The target is a DUF4440 domain-containing protein from an unclassified Chloroflexota bacterium, and the sequence here may be just one domain of it. The binding site runs along an exposed beta strand and takes in a neighbouring helix and nearby loops.

Target sequence: MQYEGVLAELMTLESAAMERWRKGDPWGFIELYAPDTTYFDTGTPRRINGREALSAEYKQRQGKIFYDVMDFLDPRVQVHGDMAVLFYRFLSTVLNSDGSVSSRTPWNCTEVYQRINGSWKIIHNHWSQIRGERY

The starting minibinder has 72 residues: MKITFKEGGFTFELEIEKKGDEIILYIRVRLDKNGELLLYRIFKAAKKSDNADKIFDQQIKESLKIAKELLQ

The predicted pose of the binder on its target:
């Protein structure tokens, strides 16, 4: 089953949230999470349960993380009813003032969305950093 | 402003957004044969950069390179 419309819709939501994140504003993502969402990334040693706990974690990061270039590579979605799994490879790039690359970090991302009251909300998000020279 | 063009079996969809002191370039690269989205890039540039055209050309070139690598 082809889900081009859902992929486009989710990529719009994701990119808008990521745009705010790259400017040091995590609230773009927080607003996209469901109240009972769950979260993993490399900076959280244990699963974060709930949007309130996730908000507390994101407030500590506010203004400390930004990207000049964001690449969503080969994004795909699998849809089952009111649930969708969005997944992609992601490259975050910070540039020096002269335009050269200061850092580039590769990620795998899996995001589970559920349509709640007509809106897609993230109910689980997992970011894993790709380590080493394999990216 | 939106620009669409085809090159090398890909369709490039570029959108330019002017926001404050920044120009944000959105680049979507699709495979021509099936419309599959291969790359979505968001790039920030300074709005008043003297080298804006060079930066845009560089970003298109980089996006093409990435799209070719994704097919291999």
């Amino acid at each position: 089953m082809q889900y081009e419309g859902v992929l486009a819709e989710l990529m719009t939501l994701e990119s808008a949230a990521m745009e705010r994140w790259r400017k040091g504003d995590p609230w773009g993502f927080i607003e996209l999470y469901a109240p009972d969402t769950t979260y993993f990334d490399t900076g959280t040693p244990r699963r974060i349960n709930g949007r309130e706990a996730l908000s507390a974690e994101y407030k500590q990061r506010q203004g400390k993380i930004f990207y000049d270039v964001m690449d969503f590579l080969d994004p795909r979605v699998q849809v089952h009813g009111d649930m969708a799994v969005l997944f992609y490879r992601f490259l975050s790039t910070v540039l020096n003032s002269d335009g050269s690359v200061s850092s580039r970090t590769p990620w795998n991302c899996t995001e589970v969305y559920q349509r709640i009251n007509g809106s897609w909300k993230i109910i689980h998000n997992h970011w894993s950093q790709i380590r080493g020279e394999r990216y | 402003m939106k620009i669409t063009f085809k090159e090398g079996g890909f369709t490039f969809e570029l959108e330019i957004e002017k926001k404050g002191d920044e120009i944000i370039l959105y680049i979507r690269v699709r495979l021509d044969k099936n419309g599959e989205l291969l790359l979505y890039r968001i790039f920030k540039a300074a709005k008043k950069s003297d080298n804006a055209d060079k930066i845009f050309d560089q970003q298109i070139k980089e996006s093409l390179k990435i799209a070719k690598e994704l097919l291999q």

Nothing here is measured in a lab: the structures are predicted, and every effect is judged from the computed interface.

The binder starts with its fourth strand paired against target residues D68 to D74. Each variant makes a few replacements in the parent sequence, the best design so far.

## Variant 1: E22A + I24W + E36Q

On the binder's third strand, E22 forms a salt bridge with target R22, which I24 grazes. Loop residue E36 pairs with target R76, near the like-charged D74. Scoring these replacements suggests roughly unchanged binding, so the parent sequence stays.

Both salt bridges disappear, but W24 rests against target R22 and Q36 hydrogen-bonds to D74, perhaps in compensation.

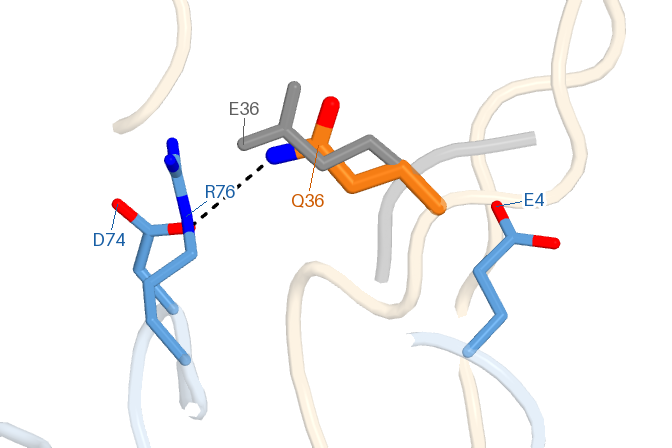
E36Q beside target E4, D74 and R76, with the old side chain gray, the new one orange and target residues blue. The close-ups each come from a single predicted structure, whose polar contacts are dashed; the discussion ignores those that don't recur across predictions.

## Variant 2: E36V + R41F

E36 changes again, now with fourth-strand R41, which lies against target V69 and forms a salt bridge with D71. The pair is predicted to make the binder far less potent and is dropped.

No reliable pose emerges, so there are no new contacts to read. Removing two salt bridges is a plausible cause.

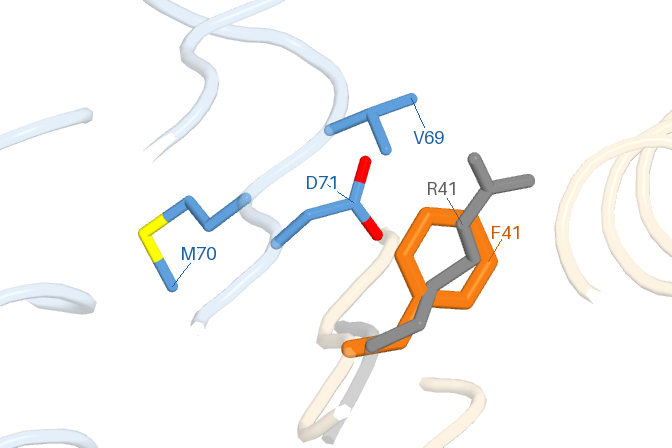
R41F with target V69, M70 and D71.

## Variant 3: E22L + L38Y

Binder E22 pairs with target R22, while fourth-strand L38 makes a backbone hydrogen bond with target D74. The predicted effect is to weaken binding, and the parent sequence stands.

Y38 keeps the backbone bond and L22 loses the salt bridge. Variant 1 tolerates that loss, so the contacts don't fully explain the decline.

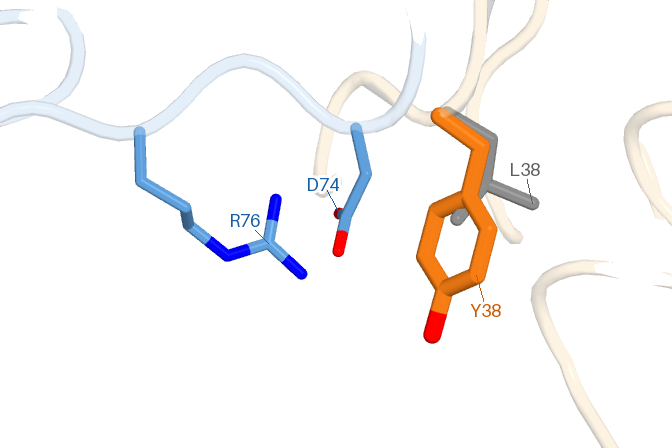
L38Y with target D74 and R76.

## Variant 4: I24E + L70M

I24 only brushes target R22, and L70, on the binder's helix, sits against target L73. Scoring suggests poorer binding, so neither replacement is kept.

E24 gains salt bridges with target R22 and K23 but approaches the negative E19, while M70 touches target L73 and D74. Charge repulsion or the more flexible methionine may outweigh the gains.

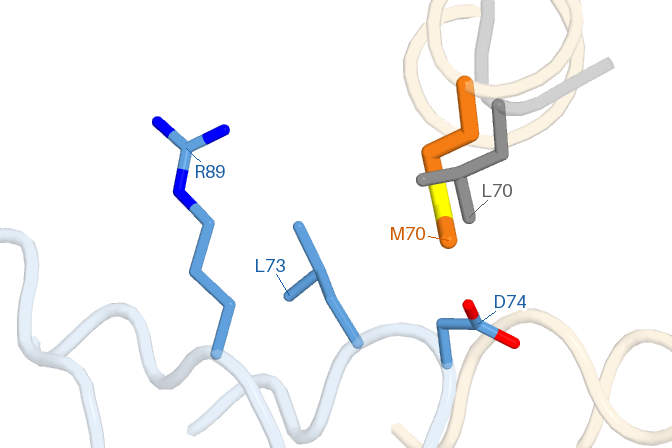
L70M with target L73, D74 and R89.

## Variant 5: L37F + R41L

Binder loop residue L37 rests on target P75, and R41 holds its salt bridge with target D71. This variant is expected to bind far less well and is discarded.

Both new side chains merely skim the target, and binder L39 and K44 lose contacts too. Leucine cannot pair with a carboxylate, which may help explain the loosening along the strand.

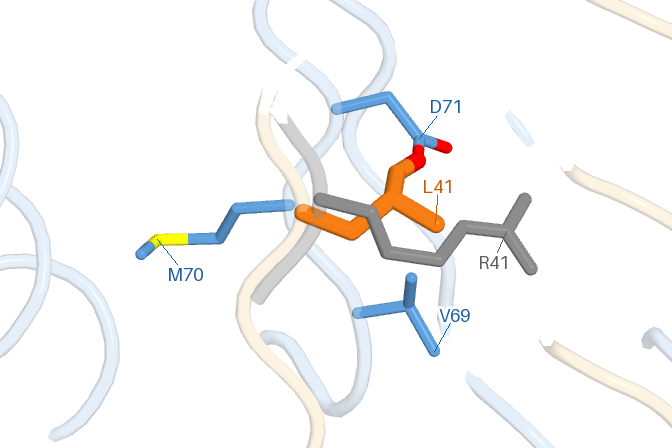
R41L with target V69, M70 and D71.

## Variant 6: I42T + L70E

Fourth-strand I42 meets target M70 through packing and a backbone hydrogen bond, and binder L70 covers target L73. The replacements greatly weaken predicted binding and are not kept.

T42 retains both contacts but offers less nonpolar surface. E70 leaves L73 and reaches target R89, close to the like-charged D74. Making two hydrophobic positions polar probably costs more than the new salt bridge returns.

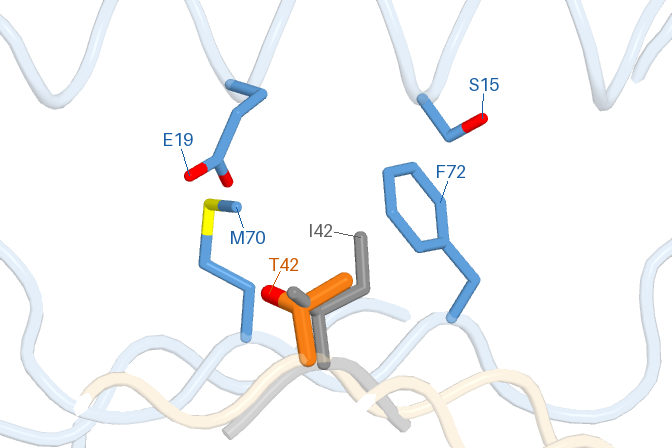
I42T with target S15, E19, M70 and F72.

## Variant 7: K19L + K44V

Second-strand K19 grazes target K23. Fourth-strand K44 forms a backbone bond and a salt bridge with target D68 but lies against the positive R22. Scoring suggests better binding, and this becomes the parent sequence.

L19 settles against target K23, V44 touches R22 and D68 with its backbone bond intact, and binder I42 reaches target M18. Less positive charge beside the target's basic patch may be what helps.

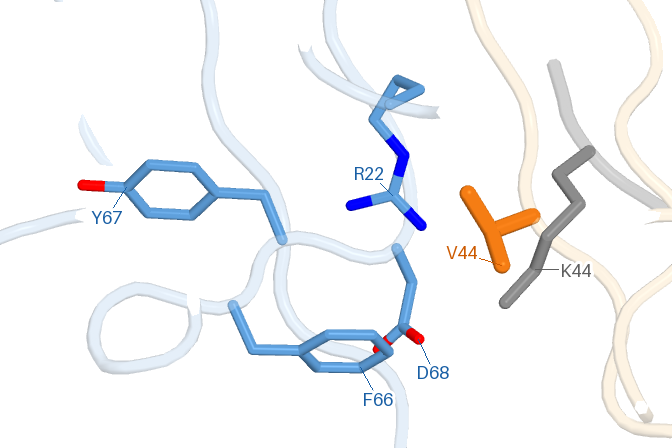
K44V with target R22, F66, Y67 and D68.

## Variant 8: D53P + L64H

Both positions lie in the binder's helix, without lasting target contact. The variant is predicted to be about as potent as the parent sequence, which stays.

Neither new residue reaches the target, a likely reason for the lack of effect.

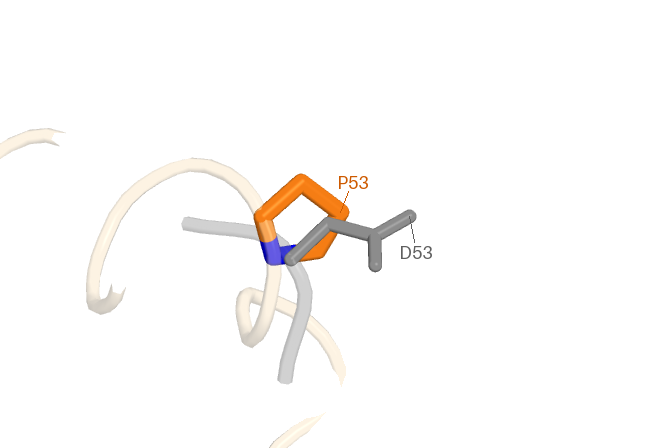
D53P, with no target residue near enough to draw.

## Variant 9: L19K + R30F + Q59N

Binder L19, lying against target K23, returns to lysine. Third-strand R30 and helix residue Q59 have no stable target partners. Together the replacements strengthen modelled binding, and all three carry forward.

K19 now forms a salt bridge with target E19, F30 leans on target Y3, and N59 stays out of contact. Binder Y26, N34 and E36 add hydrogen bonds to target E19, Q2 and M1, respectively. The gain may come from a wider hold on the target's helix and N-terminus.

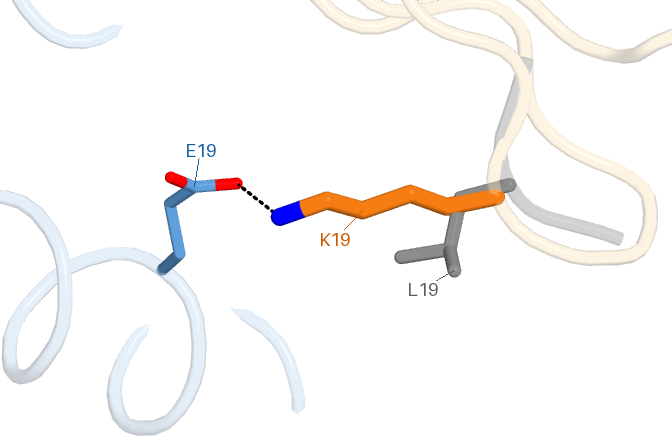
L19K with target E19, the old binder laid onto the new pose.

## Variant 10: Y26H + I42F

Third-strand Y26 hydrogen-bonds to target E19, and binder I42 sits against target E19 and M70. Scoring suggests essentially unchanged binding, so the parent sequence remains.

H26 nearly lets go of E19, while F42 keeps the old contacts and adds target R22. The extra packing may offset the lost hydrogen bond.

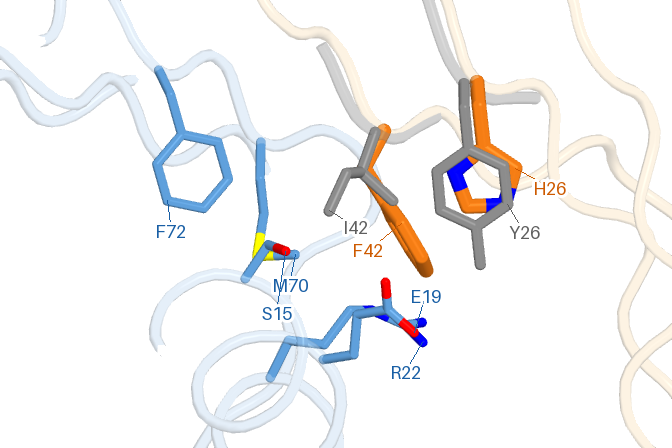
I42F and Y26H with target S15, E19, R22, M70 and F72.

## Variant 11: E22Q + L39E

Binder E22 pairs with target R22, and fourth-strand L39 lies across target D71 and L73. These replacements are expected to make the binder less potent and are set aside.

Q22 loses the salt bridge, and E39 puts a negative charge beside D71, where repulsion is likely. Binder K19 and Y26 also lose their bonds to target E19.

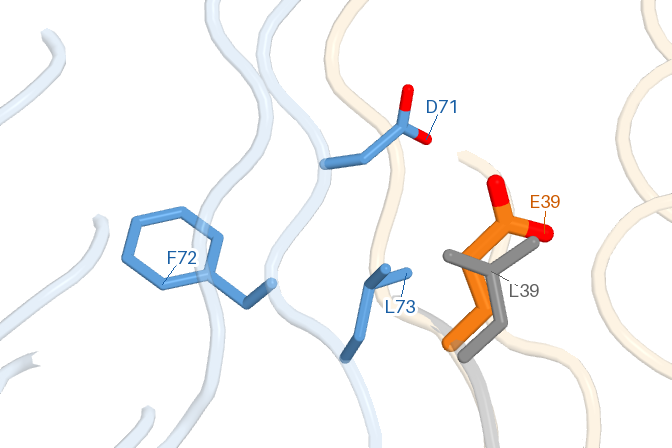
L39E with target D71, F72 and L73.

## Variant 12: F10L + F43V

Second-strand F10 has no lasting target contact, while fourth-strand F43 touches target V69 and L95. The computed effect is to strengthen binding, giving a new parent sequence.

L10 stays off the interface and V43 keeps only V69. Binder G35 and N51 gain hydrogen bonds to the backbone of target Y3 and S97, though a few other contacts go. Smaller side chains may let the binder seat differently.

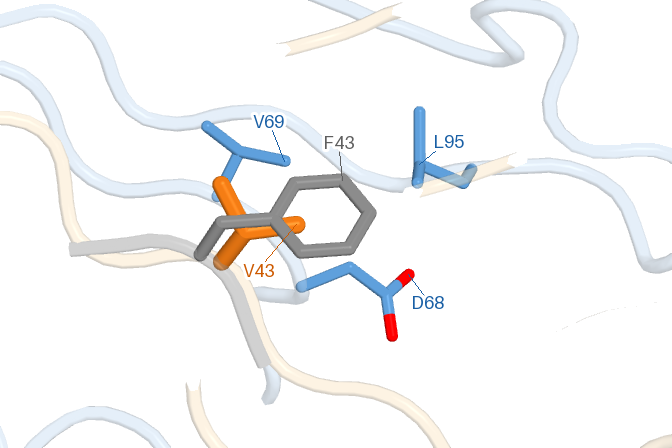
F43V with target D68, V69 and L95.

## Variant 13: N51K + I55H

On the binder's helix, N51 hydrogen-bonds to the backbone of target S97 and I55 rests on target G99. Scoring points to poorer binding, so the pair is dropped.

Neither new residue holds that loop, and binder E62 loses its salt bridge with target R104, suggesting a less well anchored helix.

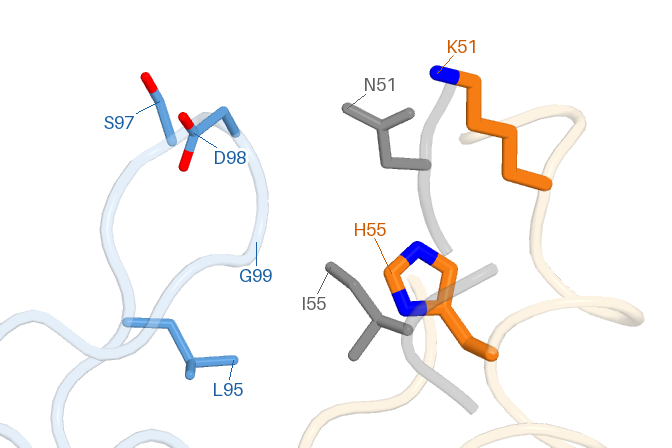
I55H and N51K with target L95, S97, D98 and G99.

## Variant 14: E36M + R41K

Binder E36 bonds to target M1 and R76, and R41 pairs with target D71. Predicted potency is about equal to that of the parent sequence, which is retained.

M36 makes only glancing contacts, but K41 preserves the salt bridge and the packing against target V69 and D71. Lysine appears able to do arginine's job here.

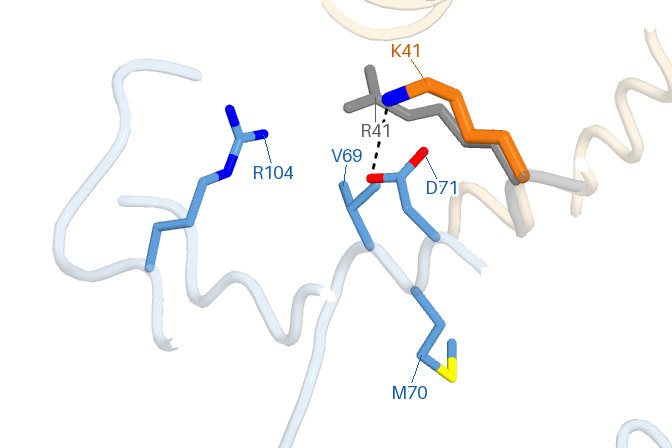
R41K with target V69, M70, D71 and R104.

## Variant 15: R41H + V44I + I66Y

Binder R41 pairs with target D71, V44 meets target R22 and D68, and helix residue I66 brushes target D71 and L73. The combination sharply weakens modelled binding and is rejected.

I44 keeps valine's contacts, and Y66 gains packing and a hydrogen bond to target R104. H41, likely neutral, trades the salt bridge for a hydrogen bond. Lost charge would fit variants 2, 5 and 14, though the bulky tyrosine could contribute.

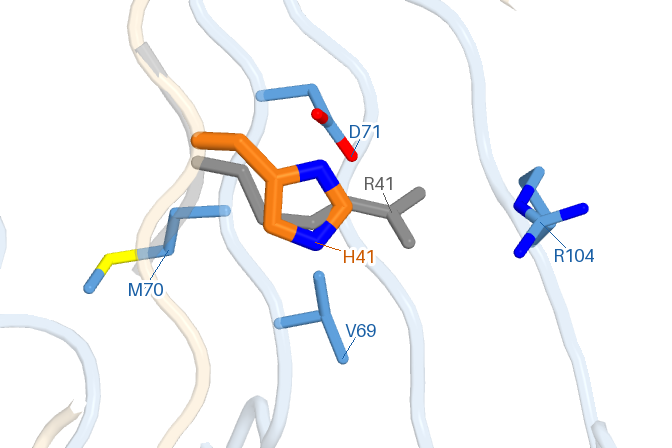
R41H with target V69, M70, D71 and R104.

## Variant 16: L38N + I42W

Binder L38 and I42 make backbone bonds with target D74 and M70, and I42 also lies against target E19 and M70. Scoring suggests far poorer binding, so the parent sequence stays.

Both backbone bonds survive and W42 adds target M18 and R22, but binder Y26 loses target E19. Tryptophan may be too large where phenylalanine is tolerated, or asparagine may support the strand poorly.

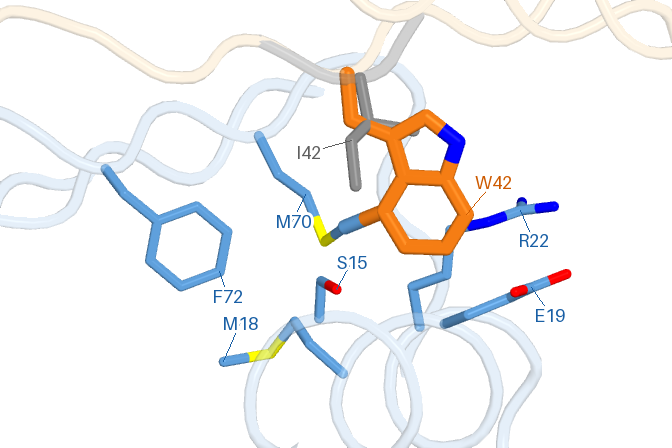
I42W with target S15, M18, E19, R22, M70 and F72.

## The final design

The best design overall is variant 12, which carries F10L + R30F + F43V + K44V + Q59N and is predicted to bind far better than the start.

Final sequence: MKITFKEGGLTFELEIEKKGDEIILYIRVFLDKNGELLLYRIVVAAKKSDNADKIFDQNIKESLKIAKELLQ

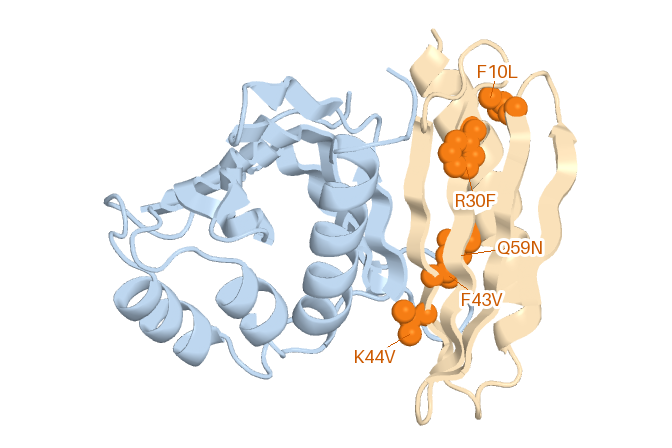
The final complex, with the target pale blue, the binder pale orange and side chains that differ from the start as orange spheres.

## What this target wants

The predictions favor a binder strand, positions 38 to 44, whose backbone pairs with target D74, F72, M70 and D68. Because replacements always come in groups, individual preferences are inferences. The clearest is a positive side chain at 41, arginine or lysine, facing target D71. Around it, the favored strand has leucines at 38 and 39, isoleucine or perhaps phenylalanine at 42, and compact valines at 43 and 44. Y40, never varied, lies against target S15 and F72.

Beyond that strand, the favored binder meets target E19 with K19 and Y26, target R22 with E22, and target Y3 with the aromatic F30. Its helix offers the polar N51 and nonpolar I55 to the target's S97 to G99 loop, E62 to target R104, and L70 to target L73. Binder position 36 looks more forgiving.

The predictions argue against an uncharged residue at binder position 41, acids at 24, 39 or 70 beside the target's own acids, threonine or tryptophan at 42, and giving up the loop contacts at 51 and 55. Extra contacts alone do not reliably improve predicted binding, and matching the local charge and available space appears to matter more.